# Fitting a helical minibinder to a DUF2505 protein

The target is a DUF2505 domain-containing protein from Nocardiaceae. Its site combines hydrophobic residues from helices, strands and loops with a number of charged side chains.

Target sequence: MGRKFEFTEDFDVTLEQAHAALTDDGLWEKRKQDAGDRAEVSVTRRGDGGIEVTMSENVGAQVLPGVVQKVVRGGLTITRKDTWGPLENDRAGGTLEGGSTGLPSKVAGVFVLAPHGAGTRLTLNGTAEVKVPLVGGKIEGLIVDMIGKLVHTESKQAREYLAQQS

Starting binder, 75 residues: SDEEELEKLKKKVEKESDETIDKIAKAIKKLIKLGGKDPKIKKKIKDLAGGALILIFIRRNKNFQLRIMRRLARQ

Structure prediction before any mutation:
Amino acid sequence: MGRKFEFTEDFDVTLEQAHAALTDDGLWEKRKQDAGDRAEVSVTRRGDGGIEVTMSENVGAQVLPGVVQKVVRGGLTITRKDTWGPLENDRAGGTLEGGSTGLPSKVAGVFVLAPHGAGTRLTLNGTAEVKVPLVGGKIEGLIVDMIGKLVHTESKQAREYLAQQS
Amino acid sequence: SDEEELEKLKKKVEKESDETIDKIAKAIKKLIKLGGKDPKIKKKIKDLAGGALILIFIRRNKNFQLRIMRRLARQ
């Protein structure tokens, strides 16, 4: 059934300010530049004012045991897609999707950005599912660990970006 | 500190990934001996090998996402 996860991050700014930071073209363009040659990153402003970011990366088998290398050809392509919608009804929504080509693996999550106290709260709820015999559950746990740190670090960057804009 | 906790996570991920890759390699060896030409066994082998590639991605290419974060944090 997959591994469920939930992460929260709080911002000491208004909903409008937090949404602007999380969807800022400049911040995403910097992230695209920092990805360099290892990954393809596409950033698209949606017609509704939201944003869509896609990422893909090929992973090769060079460091794997010889028996594994022999059964893998061409490696694996990892994909990620993030979206954010516009502010509506005193909140904003977004999505996280992840996967890999030819392997039964999927990450799906929903972002909600809404007022919380005097500030704003981001939540991410989702699941990571890796249908791999014997080890799928362990891999799911490691993916969830990675997602948690990713969300925390990206939120920290957004807070720092907001501080620089003031 | 955030850097200390990130380093602890890296070490945990490296250890658990290496252990899991070893399990995958052993499982693939056994499946090849059982009947590496059987389509059902081939699928298990392919899925296991794909799992190992995900672990490599998590191990090194959490740096794709974390490397971006480290560079932004330094600025």

Every structure and effect on binding here is a computational prediction, not a measurement. Each mutant is built on the current lead, the best design so far, and compared with it. Changed residues are always the binder's, and the residues they contact are the target's.

## The middle of the binder's second helix

Problem: Does changing alanine 25 to serine, leucine 55 to arginine and phenylalanine 57 to tryptophan affect modelled binding? Ala25 touches target Pro65, Leu55 touches Ile139, and Phe57 meets Glu57, Val59, Ile78 and Met146.

Solution: It seems to: predicted binding weakens sharply, and no reliable pose emerges. Burying arginine's charge against target Ile139 may be costly, but no change is tested alone.

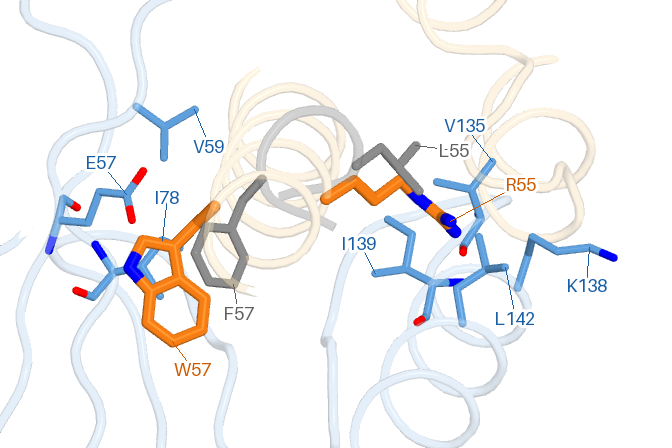
Phenylalanine 57 to tryptophan and leucine 55 to arginine, overlaid on the earlier pose near target Val59, Ile78 and Ile139, with old side chains gray, new ones orange and target residues blue. Throughout, dashed lines are the polar contacts of just the one model drawn; some don't hold up in repeat predictions, and the text doesn't count them.

Problem: Ile58 rests against target Leu142, Ile143 and Met146. Is the binder predicted to bind better with isoleucine 58 to histidine?

Solution: No, it is predicted to bind far worse and cannot be placed with confidence. A polar ring probably suits this hydrophobic patch poorly.

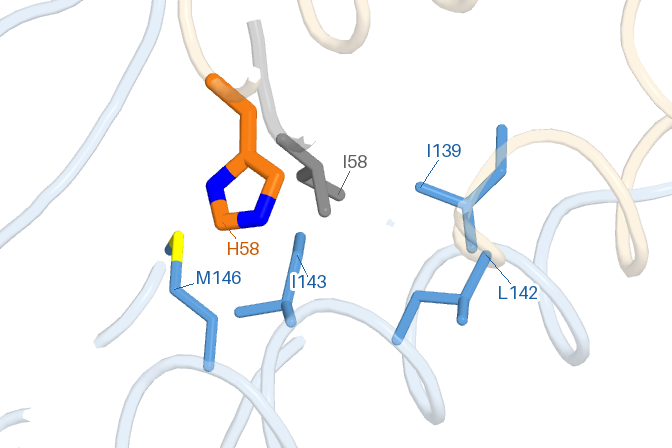
Isoleucine 58 to histidine, overlaid on the earlier pose near target Leu142, Ile143 and Met146.

## Contacts along both helices

Problem: Is the mutant with isoleucine 24 to valine and glutamine 65 to tryptophan predicted to bind more strongly? Ile24 touches target Val135, while Gln65 has no consistent partner.

Solution: No, it is expected to bind more weakly. Val24 keeps its contact, Trp65 grazes the surface around target Leu150, and binder Phe57 loses Met146 as the pose shifts. The bulky tryptophan may be displacing the helix.

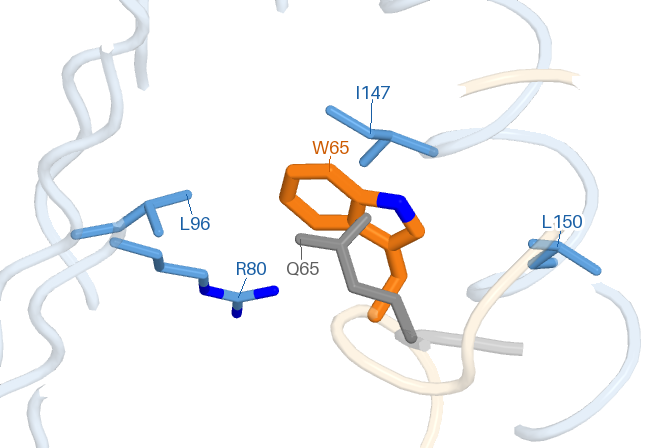
Glutamine 65 to tryptophan near target Arg80, Leu96, Ile147 and Leu150.

Problem: Is modelled complex formation favoured or disfavoured by alanine 25 to valine with methionine 69 to tyrosine? Ala25 meets target Pro65, and Met69 makes no lasting contact.

Solution: Neither; predicted formation is about the same. Val25 still meets Pro65, and Tyr69 gains packing and a backbone hydrogen bond with target Gln157. Contacts lost elsewhere may offset the gains.

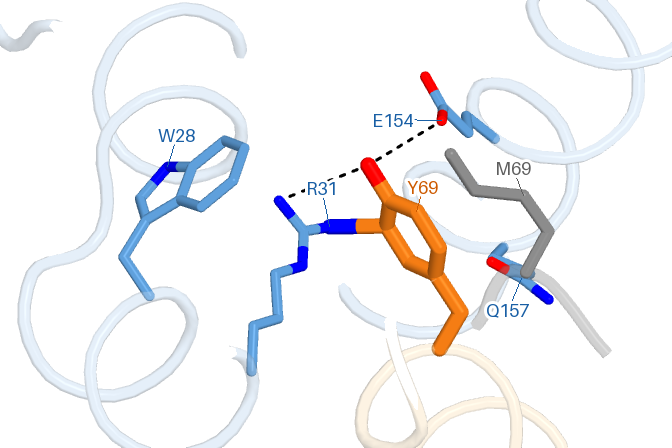
Methionine 69 to tyrosine near target Glu154 and Gln157.

Problem: Leu53 nestles among target Val59, Gly60, Ala61, Leu64, Val72, Gly75 and Leu76. What does leucine 53 to isoleucine do to computed affinity?

Solution: It leaves predicted affinity roughly unchanged. Ile53 retains only Val59, Val72 and Leu76, but the pose shifts, and additions such as a salt bridge from binder Glu3 to target Lys156 may compensate.

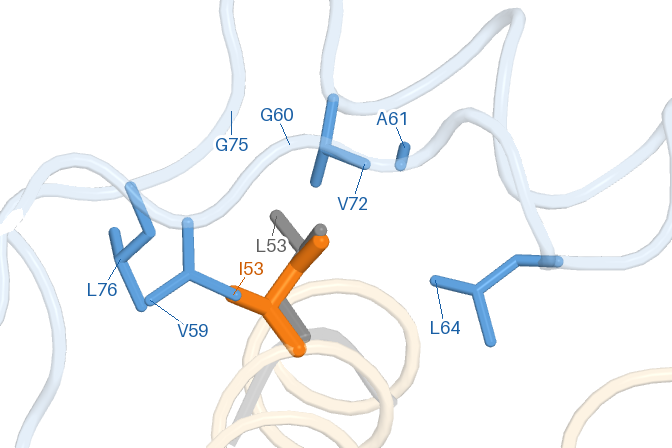
Leucine 53 to isoleucine among target Val59, Leu64, Val72 and Leu76.

Problem: Does changing phenylalanine 57 to histidine, isoleucine 68 to alanine and methionine 69 to valine affect computed binding? Only Phe57 has steady partners, including target Val59, Ile78 and Met146.

Solution: It doesn't appear to in the prediction. His57 keeps Val59 and Ile78 and hydrogen-bonds to target Glu57, perhaps making up for losing Met146. Ala68 stays free, and Val69 only brushes the target.

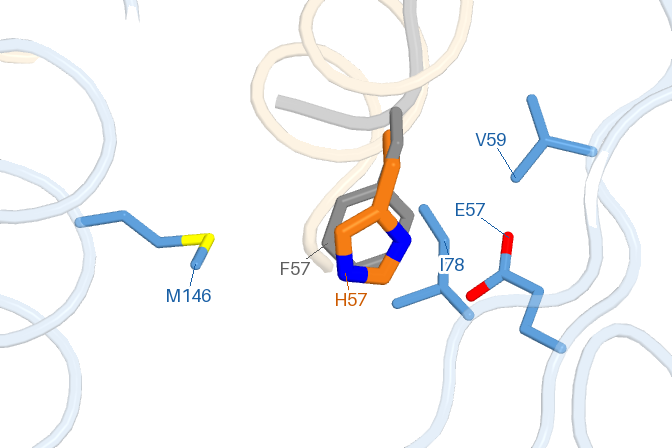
Phenylalanine 57 to histidine beside target Glu57, Val59, Ile78 and Met146.

Problem: Is the binder expected to bind better with isoleucine 58 to leucine and leucine 72 to arginine? Ile58 contacts target Leu142, Ile143 and Met146, while Leu72 has no regular partner.

Solution: No, modelled binding is about the same. Leu58 holds Leu142 and Ile143, and Arg72 remains unengaged. The patch seems to accept another branched hydrophobic side chain.

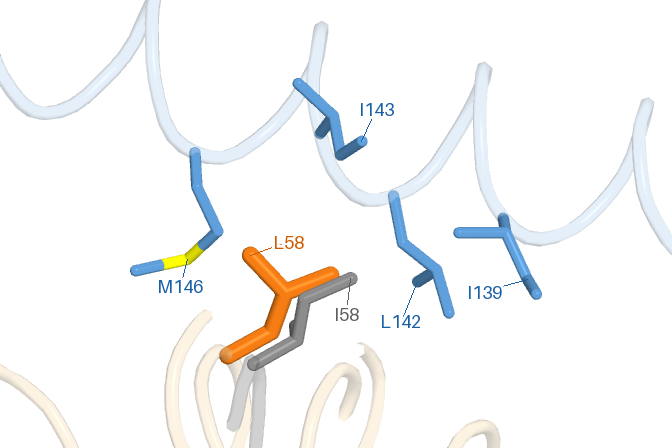
Isoleucine 58 to leucine beside target Leu142, Ile143 and Met146.

Problem: Is the mutant with aspartate 47 to valine, leucine 55 to methionine and isoleucine 68 to methionine predicted to bind more strongly? Asp47 touches target Leu103, Leu55 touches Ile139, and Ile68 lacks a steady contact.

Solution: No, it is expected to bind far more weakly. Without a dependable pose, contacts cannot explain why, though Leu55 is again among the residues replaced.

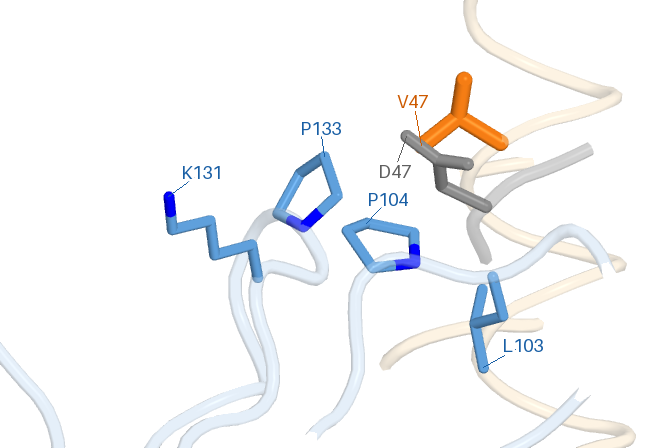
Aspartate 47 to valine, overlaid on the earlier pose near target Leu103, Pro104 and Pro133.

Problem: Is modelled complex formation favoured or disfavoured by phenylalanine 57 to glycine? The ring lies against target Glu57, Val59, Ile78 and Met146.

Solution: Disfavoured, by prediction. Gly57 scarcely reaches Val59 and Ile78, and binder Asp47, Leu53 and Ile54 also lose contacts. Glycine probably leaves a gap and loosens the helix.

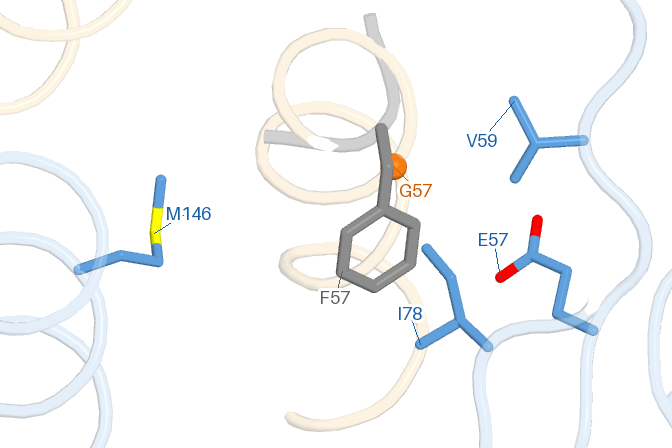
Phenylalanine 57 to glycine beside target Glu57, Val59, Ile78 and Met146.

## The far end of the second helix and its neighbours

Problem: Ile68 has no steady contact with the target. What does isoleucine 68 to proline do to computed affinity?

Solution: It raises predicted affinity, and this mutant becomes the current lead. The pose shifts, yet Pro68 only skims target Arg80, Leu150 and Glu154, so its contacts explain little. Proline may bend the helix and reseat the binder.

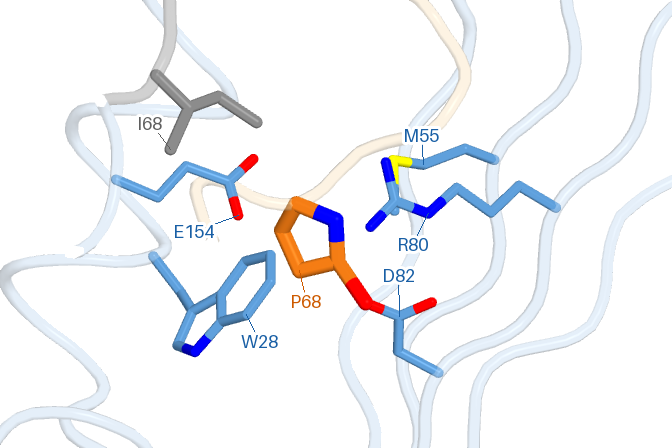
Isoleucine 68 to proline near target Arg80 and Glu154.

Problem: Does changing isoleucine 58 to methionine, asparagine 61 to glutamine and arginine 71 to tyrosine affect modelled binding? Ile58 sits on target Leu142, Ile143 and Met146, and the other two lightly touch Met146.

Solution: It seems to: predicted binding weakens greatly. Met58 keeps the same partners, Gln61 meets Met146, and Tyr71 meets Lys30. The shifted pose separates binder Thr20 from target Lys138 and binder Leu53 from target Val72, which may outweigh the additions.

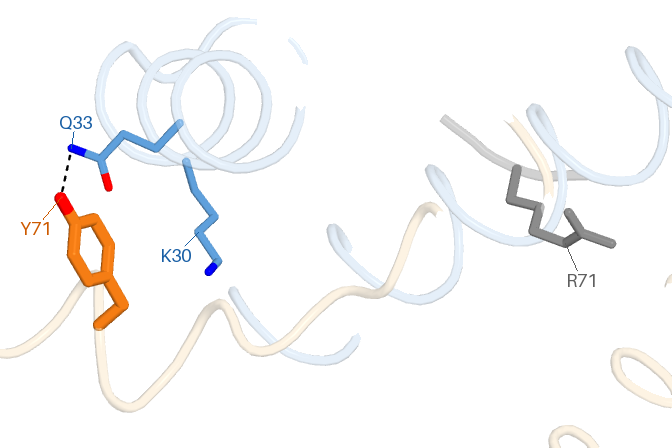
Arginine 71 to tyrosine near target Lys30 and Gln33.

Problem: In the current lead, Phe64 leans on target Met146 and Lys149. Is the binder predicted to bind better with phenylalanine 64 to arginine?

Solution: No, computed binding is worse. In a shifted pose, Arg64 forms a salt bridge with target Glu57 but lies against Arg38, while binder Lys12 loses its bridge to Asp145. Charge repulsion and lost contacts are plausible causes.

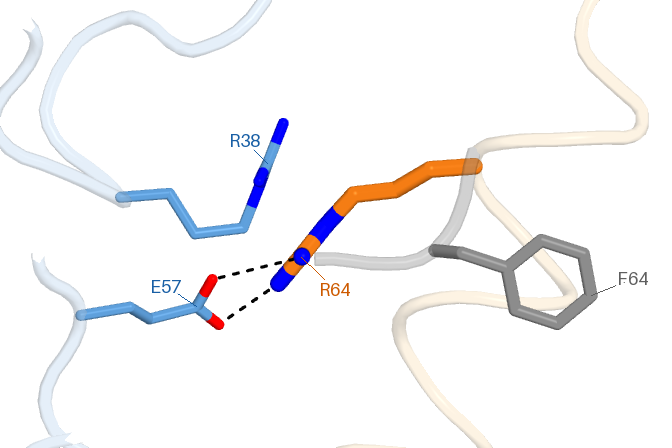
Phenylalanine 64 to arginine near target Arg38 and Glu57.

Problem: Is the mutant with alanine 25 to isoleucine, leucine 55 to phenylalanine and arginine 70 to methionine predicted to bind more strongly? Ala25 touches target Pro65, Leu55 touches Ile139, and Arg70 grazes Arg80 and Leu150.

Solution: No, it is expected to bind much more weakly. Ile25 adds target Val68, Phe55 adds Lys138 and Leu142, and Met70 has no steady partner. The larger side chains may wedge the binder aside: the pose moves, and binder Glu16 loses its salt bridge to target Lys138.

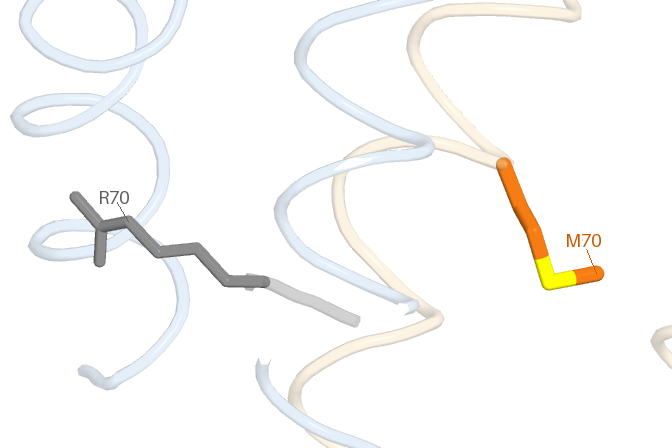
Arginine 70 to methionine, with no target residue near enough to draw.

Problem: Is modelled complex formation favoured or disfavoured by lysine 62 to valine with arginine 67 to threonine? Lys62 brushes target Arg38, and Arg67 has no stable contact in the current lead.

Solution: Favoured, by prediction, so both changes join Pro68 in the current lead. The pose shifts, Val62 settles on target Met146, and Thr67 hydrogen-bonds to Lys30 and Asp34. These contacts and less positive charge near target Arg38 may help, though the two changes cannot be credited separately.

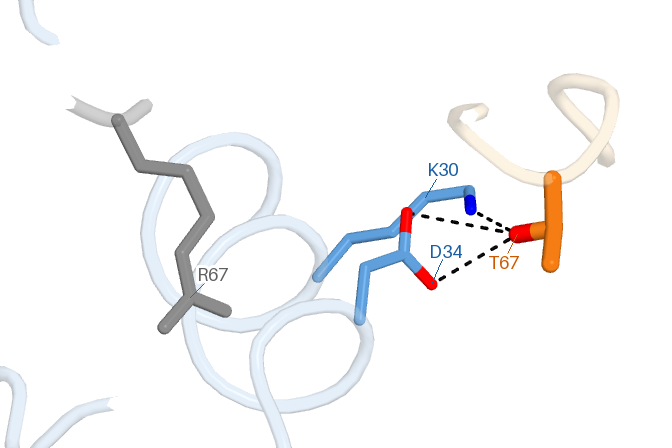
Arginine 67 to threonine beside target Lys30 and Asp34.

Problem: What do isoleucine 58 to valine, phenylalanine 64 to arginine and proline 68 to isoleucine do to computed affinity? Ile58 contacts target Leu142, Ile143 and Met146. Phe64 now touches Asp34 and Arg38, with a backbone hydrogen bond to Lys149, and Pro68 grazes Lys30.

Solution: Together they raise predicted affinity, and all are kept. Val58 contacts Met146, Arg64 touches Ala35 and forms a salt bridge with Glu57, and Ile68 lies against Asp34, Thr153 and Gln157. Arg64 no longer crowds target Arg38 as it does in the single mutant, suggesting that its value depends on its neighbours.

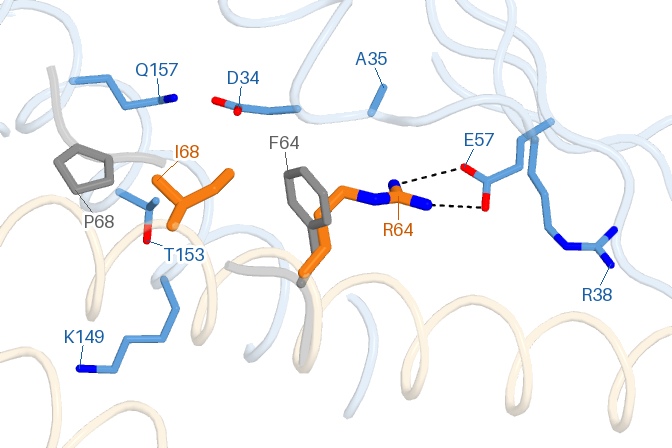
Phenylalanine 64 to arginine and proline 68 to isoleucine near target Asp34, Ala35, Glu57, Thr153 and Gln157.

## The whole interface

This last mutant is the best overall, predicted to bind far better than the start. It carries Val58, Val62, Arg64 and Thr67, with Ile68 restored.

Final sequence: SDEEELEKLKKKVEKESDETIDKIAKAIKKLIKLGGKDPKIKKKIKDLAGGALILIFVRRNVNRQLTIMRRLARQ

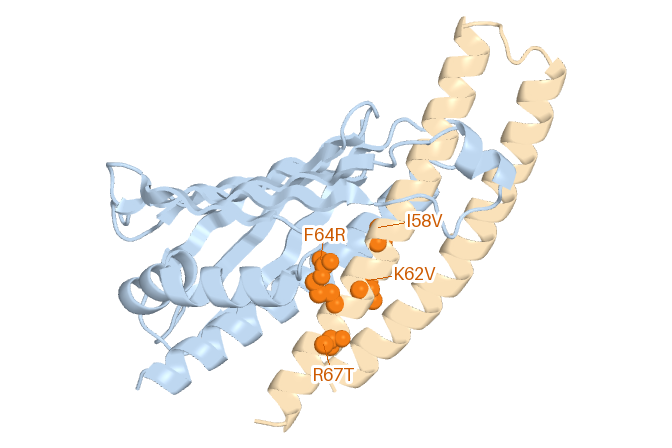
The final complex, with the target pale blue, the binder pale orange and side chains that differ from the start as orange spheres.

The predictions favour a hydrophobic core on the binder's second helix: leucine or isoleucine at 53, a ring such as phenylalanine or histidine at 57, and a branched aliphatic residue at 58. Leucine is the safest choice at 55, since every mutant replacing it fares far worse, though always alongside other changes.

Around that core, the favoured design pairs binder Asp2, Glu5, Lys12 and Glu16 with target Lys156, Lys149, Asp145 and Lys138. It combines small, uncharged residues at binder positions 62 and 67 with an arginine at 64 that reaches target Glu57 and a hydrophobic isoleucine at 68. The predictions argue against histidine at 58, glycine at 57 and pressing a positive side chain at 64 against target Arg38, and they suggest caution with added bulk that moves the binder off its existing contacts.